# Reading the interface between a minibinder and a YfcL family protein

The starting design is a 93-residue minibinder that lies across a largely helical surface of its target, a YfcL family protein.

Target sequence: MGSSMDFDQLVEQLETVFDEAVVSGTDDELFASGYLRGHFDLVVAQLEMAGETQPENIMPALREAVHKTRHELSPADQAHINNVIDKLALKATNGNAA

Starting binder sequence: RRPPRGLGEALRLLVELAKALPEPLQEAIAELLEEEPPPRISSAAVRARGEEVFGEVAGEVSDEDRDEALRIYLFLKDSQAPPRRAAIRAIRQ

Modelled complex:
Amino acid sequence: MGSSMDFDQLVEQLETVFDEAVVSGTDDELFASGYLRGHFDLVVAQLEMAGETQPENIMPALREAVHKTRHELSPADQAHINNVIDKLALKATNGNAA
Amino acid sequence: RRPPRGLGEALRLLVELAKALPEPLQEAIAELLEEEPPPRISSAAVRARGEEVFGEVAGEVSDEDRDEALRIYLFLKDSQAPPRRAAIRAIRQ
Repeated sequence: MGSSMDFDQLVEQLETVFDEAVVSGTDDELFASGYLRGHFDLVVAQLEMAGETQPENIMPALREAVHKTRHELSPADQAHINNVIDKLALKATNGNAA
Repeated sequence: RRPPRGLGEALRLLVELAKALPEPLQEAIAELLEEEPPPRISSAAVRARGEEVFGEVAGEVSDEDRDEALRIYLFLKDSQAPPRRAAIRAIRQ
């Protein structure tokens, strides 16, 4: 029973969202997931380097990283990216809900 | 305690899928990933560029292989990301 996940466990769970996009995602979901995967990998590495490996830090850091760069993307692509972020957030909430 | 993360599971899967494709498509993917991205990236522009390049790949490649190459490109395309460069290196190994 995983009523609460540590940092590494949550990282692995969030990675399944990207795995699902590879297997069965639409082209728009694939683009959005690829964009997010780059930010996700960097955010995880930065948190590890800073010693800030609380699982609750991942999603806020990811949202901030995406927010800083969203002007590079079309509004339609931003919407697809936000949908994938919502999937990630749901998985993080369910994993940390007791 | 855990070693530094390499390619994630999704990236590893995509590299394996790319290496199963005919070699001309593998090189086309790597070349497209090396291209400088436009100032404003859109999924439509990425798809159109991929369809153009993969449609002109010489040799015996099926439409299914071209579609798979396009899906791999769509996922791996982002602006200057370390994961993109790692994927290029892995595909060319």

Binder helix 1 rests against target F18, D19 and V22, while helix 3 meets target D27, D28, F31 and D77. Helix 4 and the loop after it follow the target from V22 to Y35.

The structures here are computed, and every effect on binding is a judgment drawn from a prediction of the interface, with nothing measured. Each trial alters the reference, meaning the best design so far, and is compared with it.

## Beside target Y35 and R37

Trial 1 makes D78P in the loop after binder helix 4, where the aspartate lies against target Y35. The substitution is predicted to stabilize the complex greatly and enters the reference. Proline keeps that contact and also reaches target F31 and G34. Its compact, nonpolar ring probably suits this aromatic patch better than a charged group that prefers water.

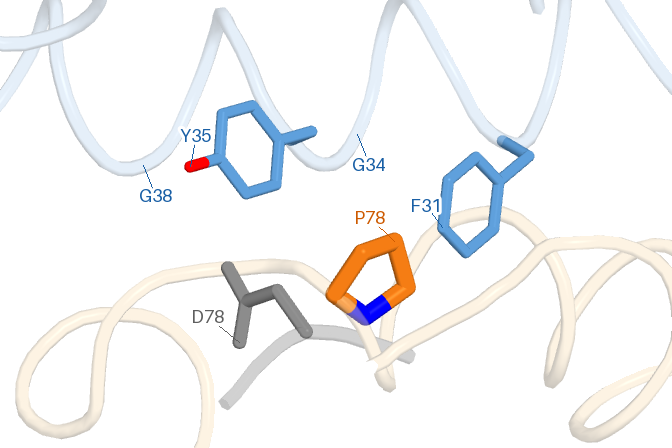
D78P near target F31, G34 and Y35, with the old side chain in gray, the new one in orange and target residues in blue. Each close-up shows one of several predicted models, with close polar atoms joined by dashes; only those that persist from model to model count as bonds in the text.

Trial 2 combines L11E/P83L. Binder L11, in helix 1, has no consistent partner, and P83, in helix 5, grazes target D41. The variant is a better predicted binder, so both substitutions are carried forward. E11 lies against target R37 and forms a salt bridge with it, while L83 brushes R37 and D41. The new charge pair may outweigh an unfavorable approach of binder E9 to target D19, although neither substitution is tested alone.

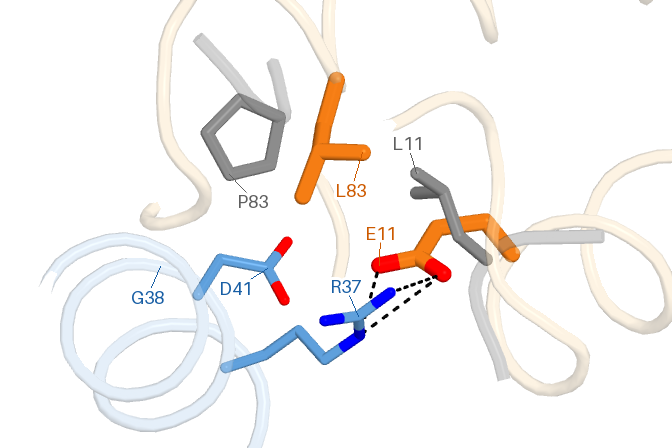
L11E/P83L with target R37, G38 and D41.

## Around target D19 and F31

Trial 3 introduces A10M in helix 1, where the alanine backbone hydrogen bonds to target D19. This is predicted to be very harmful. Methionine touches target V22, but the hydrogen bond disappears and binder E11 stops packing against target R37. A longer side chain probably keeps the helix from sitting close.

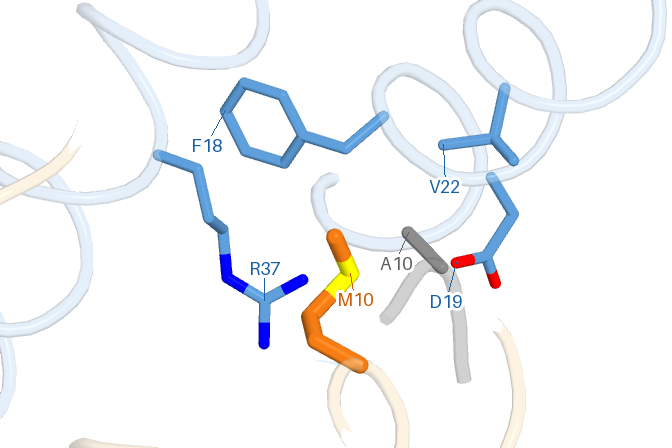
A10M among target F18, D19, V22 and R37.

Trial 4 tests I41D/F75E. Binder I41, in a loop, touches target F31, and F75, in helix 4, nestles among target V22, L30, S33, G34 and R37. The result is a far poorer predicted binder, for which no reliable placement on the target emerges. Putting charges into nonpolar contacts is a likely cause, but the two effects cannot be separated.

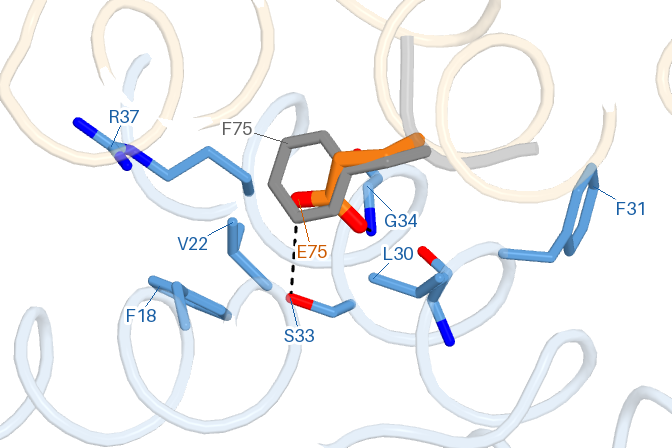
F75E with nearby target residues, including V22, L30 and R37.

Trial 5 makes P78V, replacing the proline that covers target F31, G34 and Y35. Predicted binding is essentially unchanged, and the reference keeps proline. Valine meets the same residues, though binder R71 loses its hydrogen bond to the target V22 backbone. Compact nonpolar shape seems to matter more here than proline's ring.

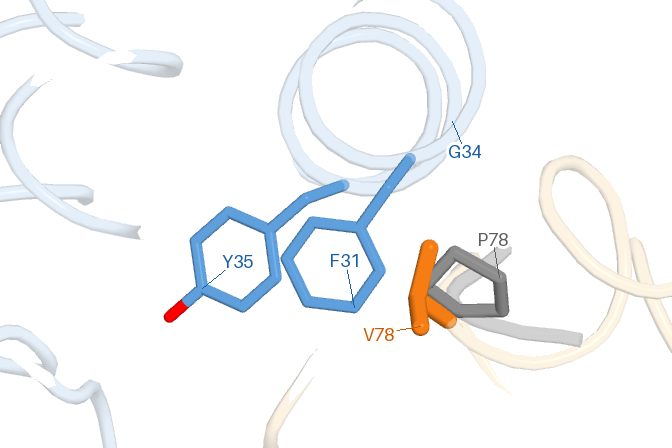
P78V against target F31, G34 and Y35.

Trial 6 places S43P in helix 3. The serine touches target F31 and hydrogen bonds to target D77 through both backbone and side chain. The substitution is predicted to destabilize the complex severely. Proline contacts F31 and D77 but makes neither bond, as expected for a residue with no hydroxyl and no backbone NH. Either loss could account for the outcome.

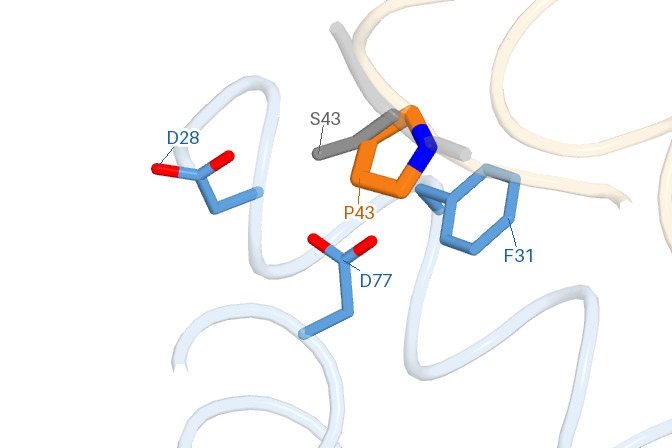
S43P beside target D28, F31 and D77.

Trial 7 replaces the same serine through S43V. This is predicted to be harmless, with no gain, so serine stays. Valine rests against target F31 and D77 and preserves the backbone bond to D77. Despite some contact changes elsewhere, the comparison with proline suggests that the backbone bond matters and the hydroxyl is dispensable.

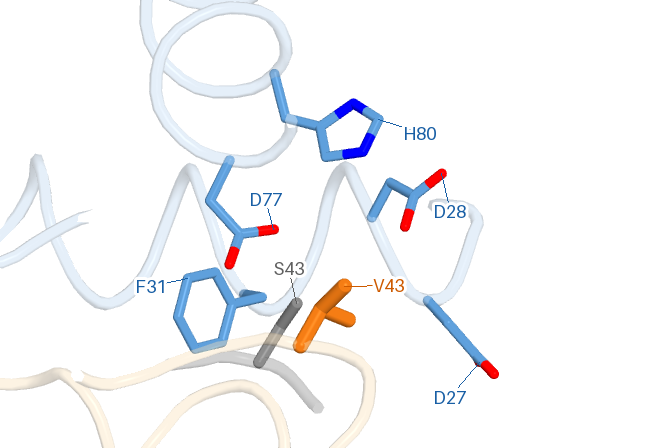
S43V with surrounding target residues, including F31 and D77.

## Binder helices 1 and 4 and their adjoining loops

Trial 8 pairs L13F/F75V. Binder L13 touches target V22, which also borders the site that F75 fills. Together the substitutions are predicted to be very harmful. F13 still reaches V22, but V75 retains only target L30, and the binder's A10 backbone bond and S43 side-chain bond are lost. An underfilled site at position 75 is a plausible cause, though F13 may contribute.

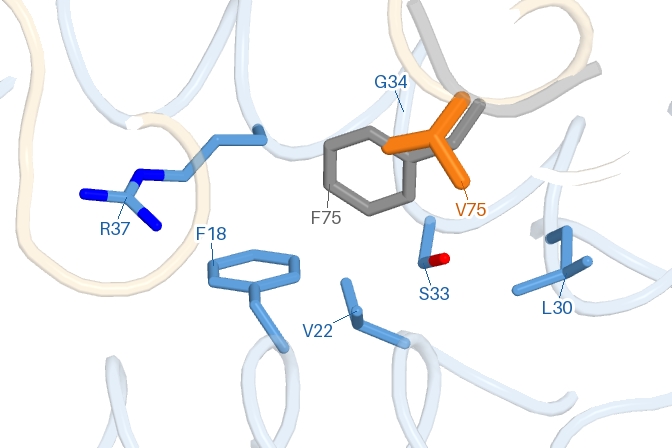
F75V amid target F18, V22, L30, S33, G34 and R37.

Trial 9 makes R2M/R71L. Binder R2, in a loop, has no lasting target contact. R71, in helix 4, hydrogen bonds to the backbone of target V22 and G25, forms a salt bridge with D27 and leans on L30. The pair is predicted to destabilize the complex greatly, leaving the binder's position uncertain. Leucine can supply none of these polar interactions, which points to R71L without isolating it.

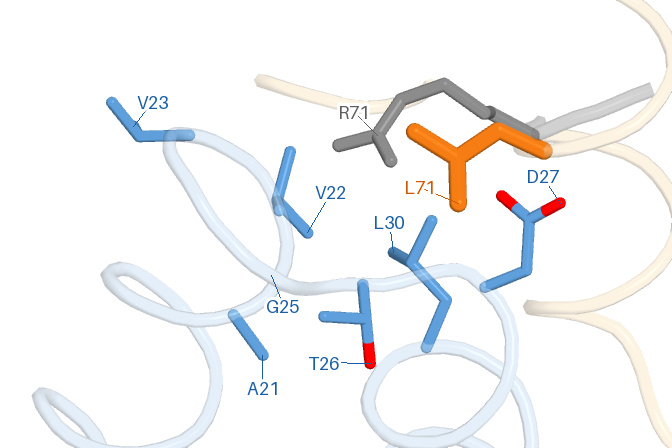
R71L laid onto the earlier design's pose, near target V22, G25, D27 and L30.

Trial 10 tests F75L alone, replacing the ring that extends from target V22 and L30 to S33, G34 and R37. The variant is a much poorer predicted binder. Leucine keeps only V22 and L30, and binder A10, E11 and L14 each lose an interaction. Hydrophobicity alone appears insufficient, and the ring may also help to seat helix 1.

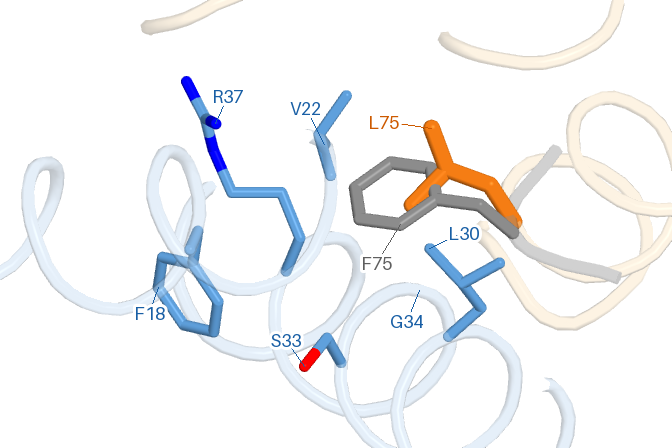
F75L with target V22, L30, S33, G34 and R37.

Trial 11 puts P78L on the patch formed by target F31, G34 and Y35. It is predicted to be harmful. Leucine touches the aromatic residues but misses G34, and binder R71 loses its bond to target V22. That bond also vanishes harmlessly with valine, so the likelier problem is that leucine fits less snugly over the glycine.

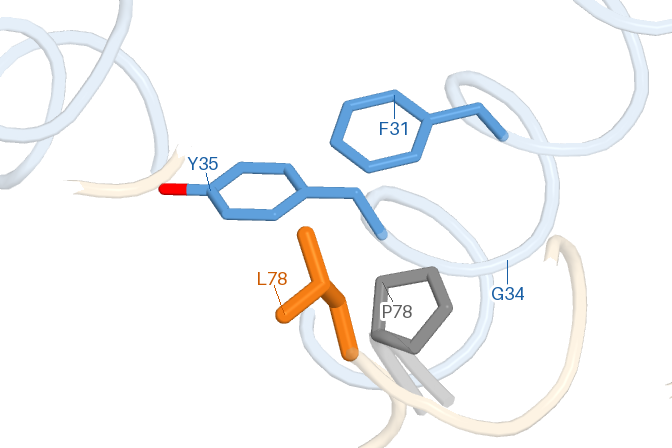
P78L facing target F31, G34 and Y35.

Trial 12 returns to the ring between target V22 and R37 with F75P. The substitution is predicted to destabilize the complex. Proline reaches only target L30, and binder S43 loses its side-chain bond to target D77. Reduced packing is again the probable cause, but the contacts do not explain why the penalty is smaller than for leucine.

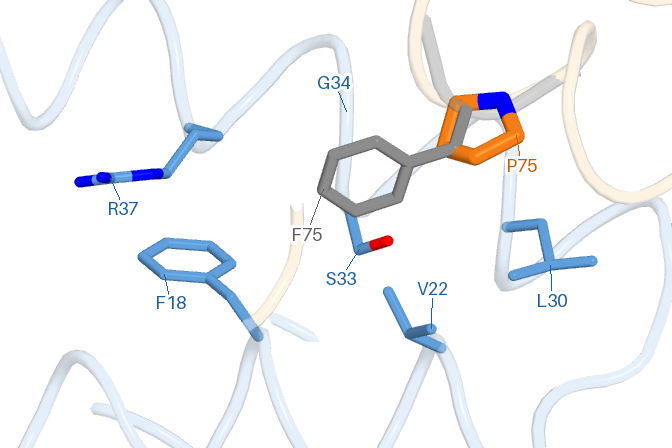
F75P near target V22, L30, S33, G34 and R37.

Trial 13 makes A10Y at the alanine whose backbone bonds to target D19. A far poorer predicted binder results. Tyrosine presses against D19 without that bond, while binder E11 and L13 lose their packing against target R37 and V22, respectively. As with methionine, there seems to be too little room for a large side chain.

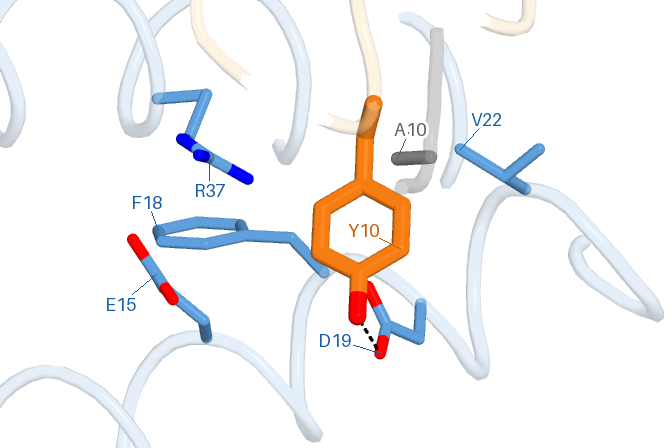
A10Y beside target F18, D19, V22 and R37.

Trial 14 combines E11R/R71Q. Binder E11 pairs with target R37, and R71 engages target D27, L30 and the nearby backbone. The combination is predicted to be very harmful. The binder shifts, and R11 forms a salt bridge with target D41 but comes close to the similarly charged R37. Q71 only skims D27 and L30. Both repulsion and the loss of R71's bonds may contribute.

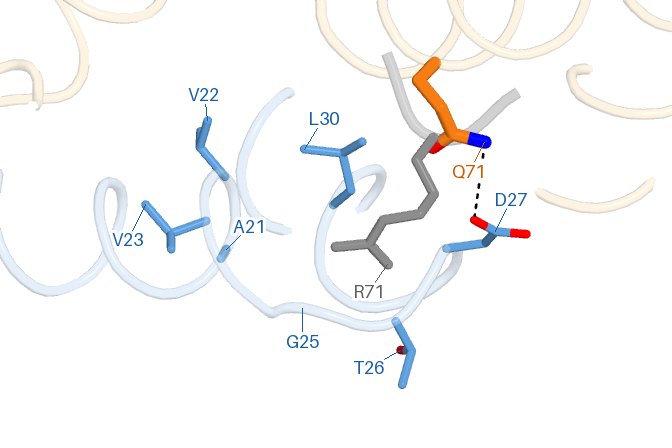
R71Q with target V22, G25, D27 and L30.

## At target G38 and D77

Trial 15 makes Q80N in the loop after helix 4, where glutamine rests on target G38. The substitution is predicted to be helpful and joins the reference. Asparagine keeps the contact and adds hydrogen bonds to the G38 backbone and to target D41, while binder E9 no longer crowds target D19. Shortening the side chain by one carbon apparently puts the same amide group in a better position.

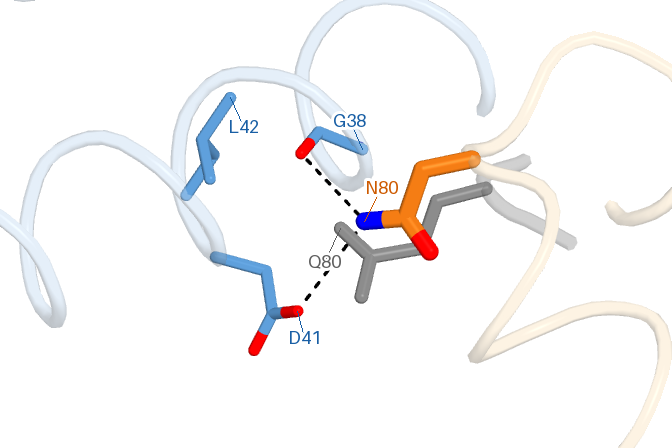
Q80N next to target G38, D41 and L42.

Trial 16 tests S43P/P78E, replacing the serine bonded to target D77 and the proline over target F31, G34 and Y35. The pair is predicted to destabilize the complex strongly. P43 touches target F31, L73 and D77 without hydrogen bonding, and E78 misses G34. Because S43P alone carries a large penalty in trial 6, the share due to glutamate is unclear.

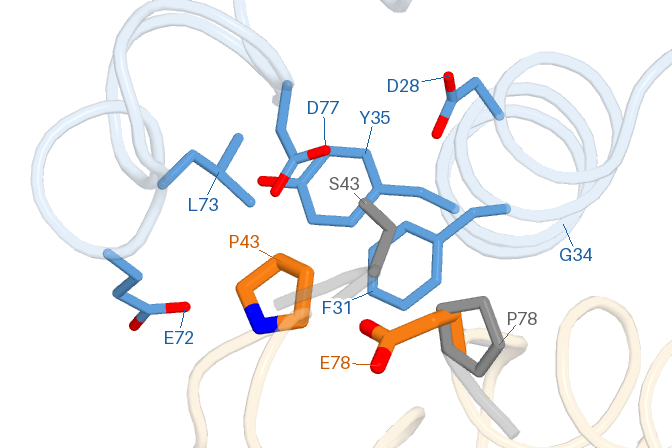
S43P/P78E with target residues including F31, G34, Y35, L73 and D77.

Trial 17 introduces S43Y at the same serine beside target F31 and D77. The predicted effect is neutral, and the reference stands. Tyrosine spreads over target D27, D28 and F31 and keeps the backbone bond to D77, while binder F75 gains contact with target F18. This supports the inference that the side chain can vary if the backbone bond survives.

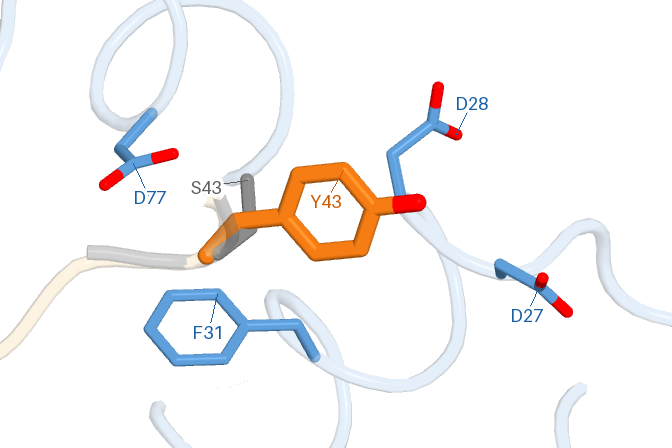
S43Y alongside target D27, D28, F31 and D77.

## The whole interface

The best design overall comes from trial 15 and carries L11E/D78P/Q80N/P83L. It is a far better predicted binder than the start, and its interface is modelled with confidence.

Final binder sequence: RRPPRGLGEAERLLVELAKALPEPLQEAIAELLEEEPPPRISSAAVRARGEEVFGEVAGEVSDEDRDEALRIYLFLKPSNAPLRRAAIRAIRQ

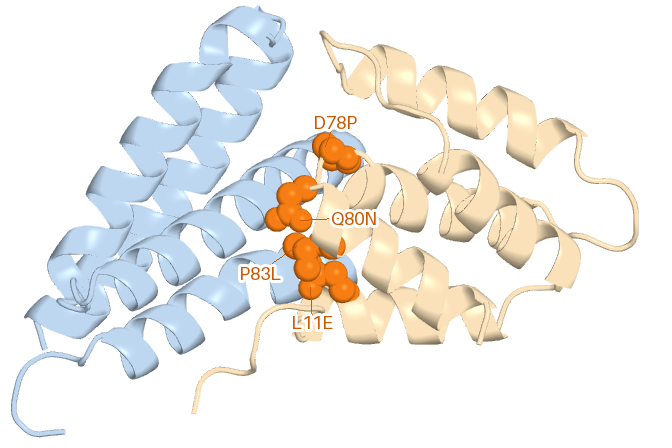
The final complex, with the target in pale blue, the binder in pale orange and side chains that differ from the start as orange spheres.

Against this target, the predictions favor phenylalanine at binder position 75 to fill the site around target V22, L30 and G34, and compact proline or valine at 78 to cover target F31, G34 and Y35. They favor small alanine at 10, a backbone NH at 43 for target D77, and asparagine at 80 for target G38 and D41. Paired substitutions give less direct support to arginine at 71 for target D27 and its neighboring backbone, glutamate at 11 for target R37, and nonpolar residues at 41 and 83.

The predictions argue against bulk at binder position 10, proline at 43, smaller side chains at 75, and aspartate or leucine at 78.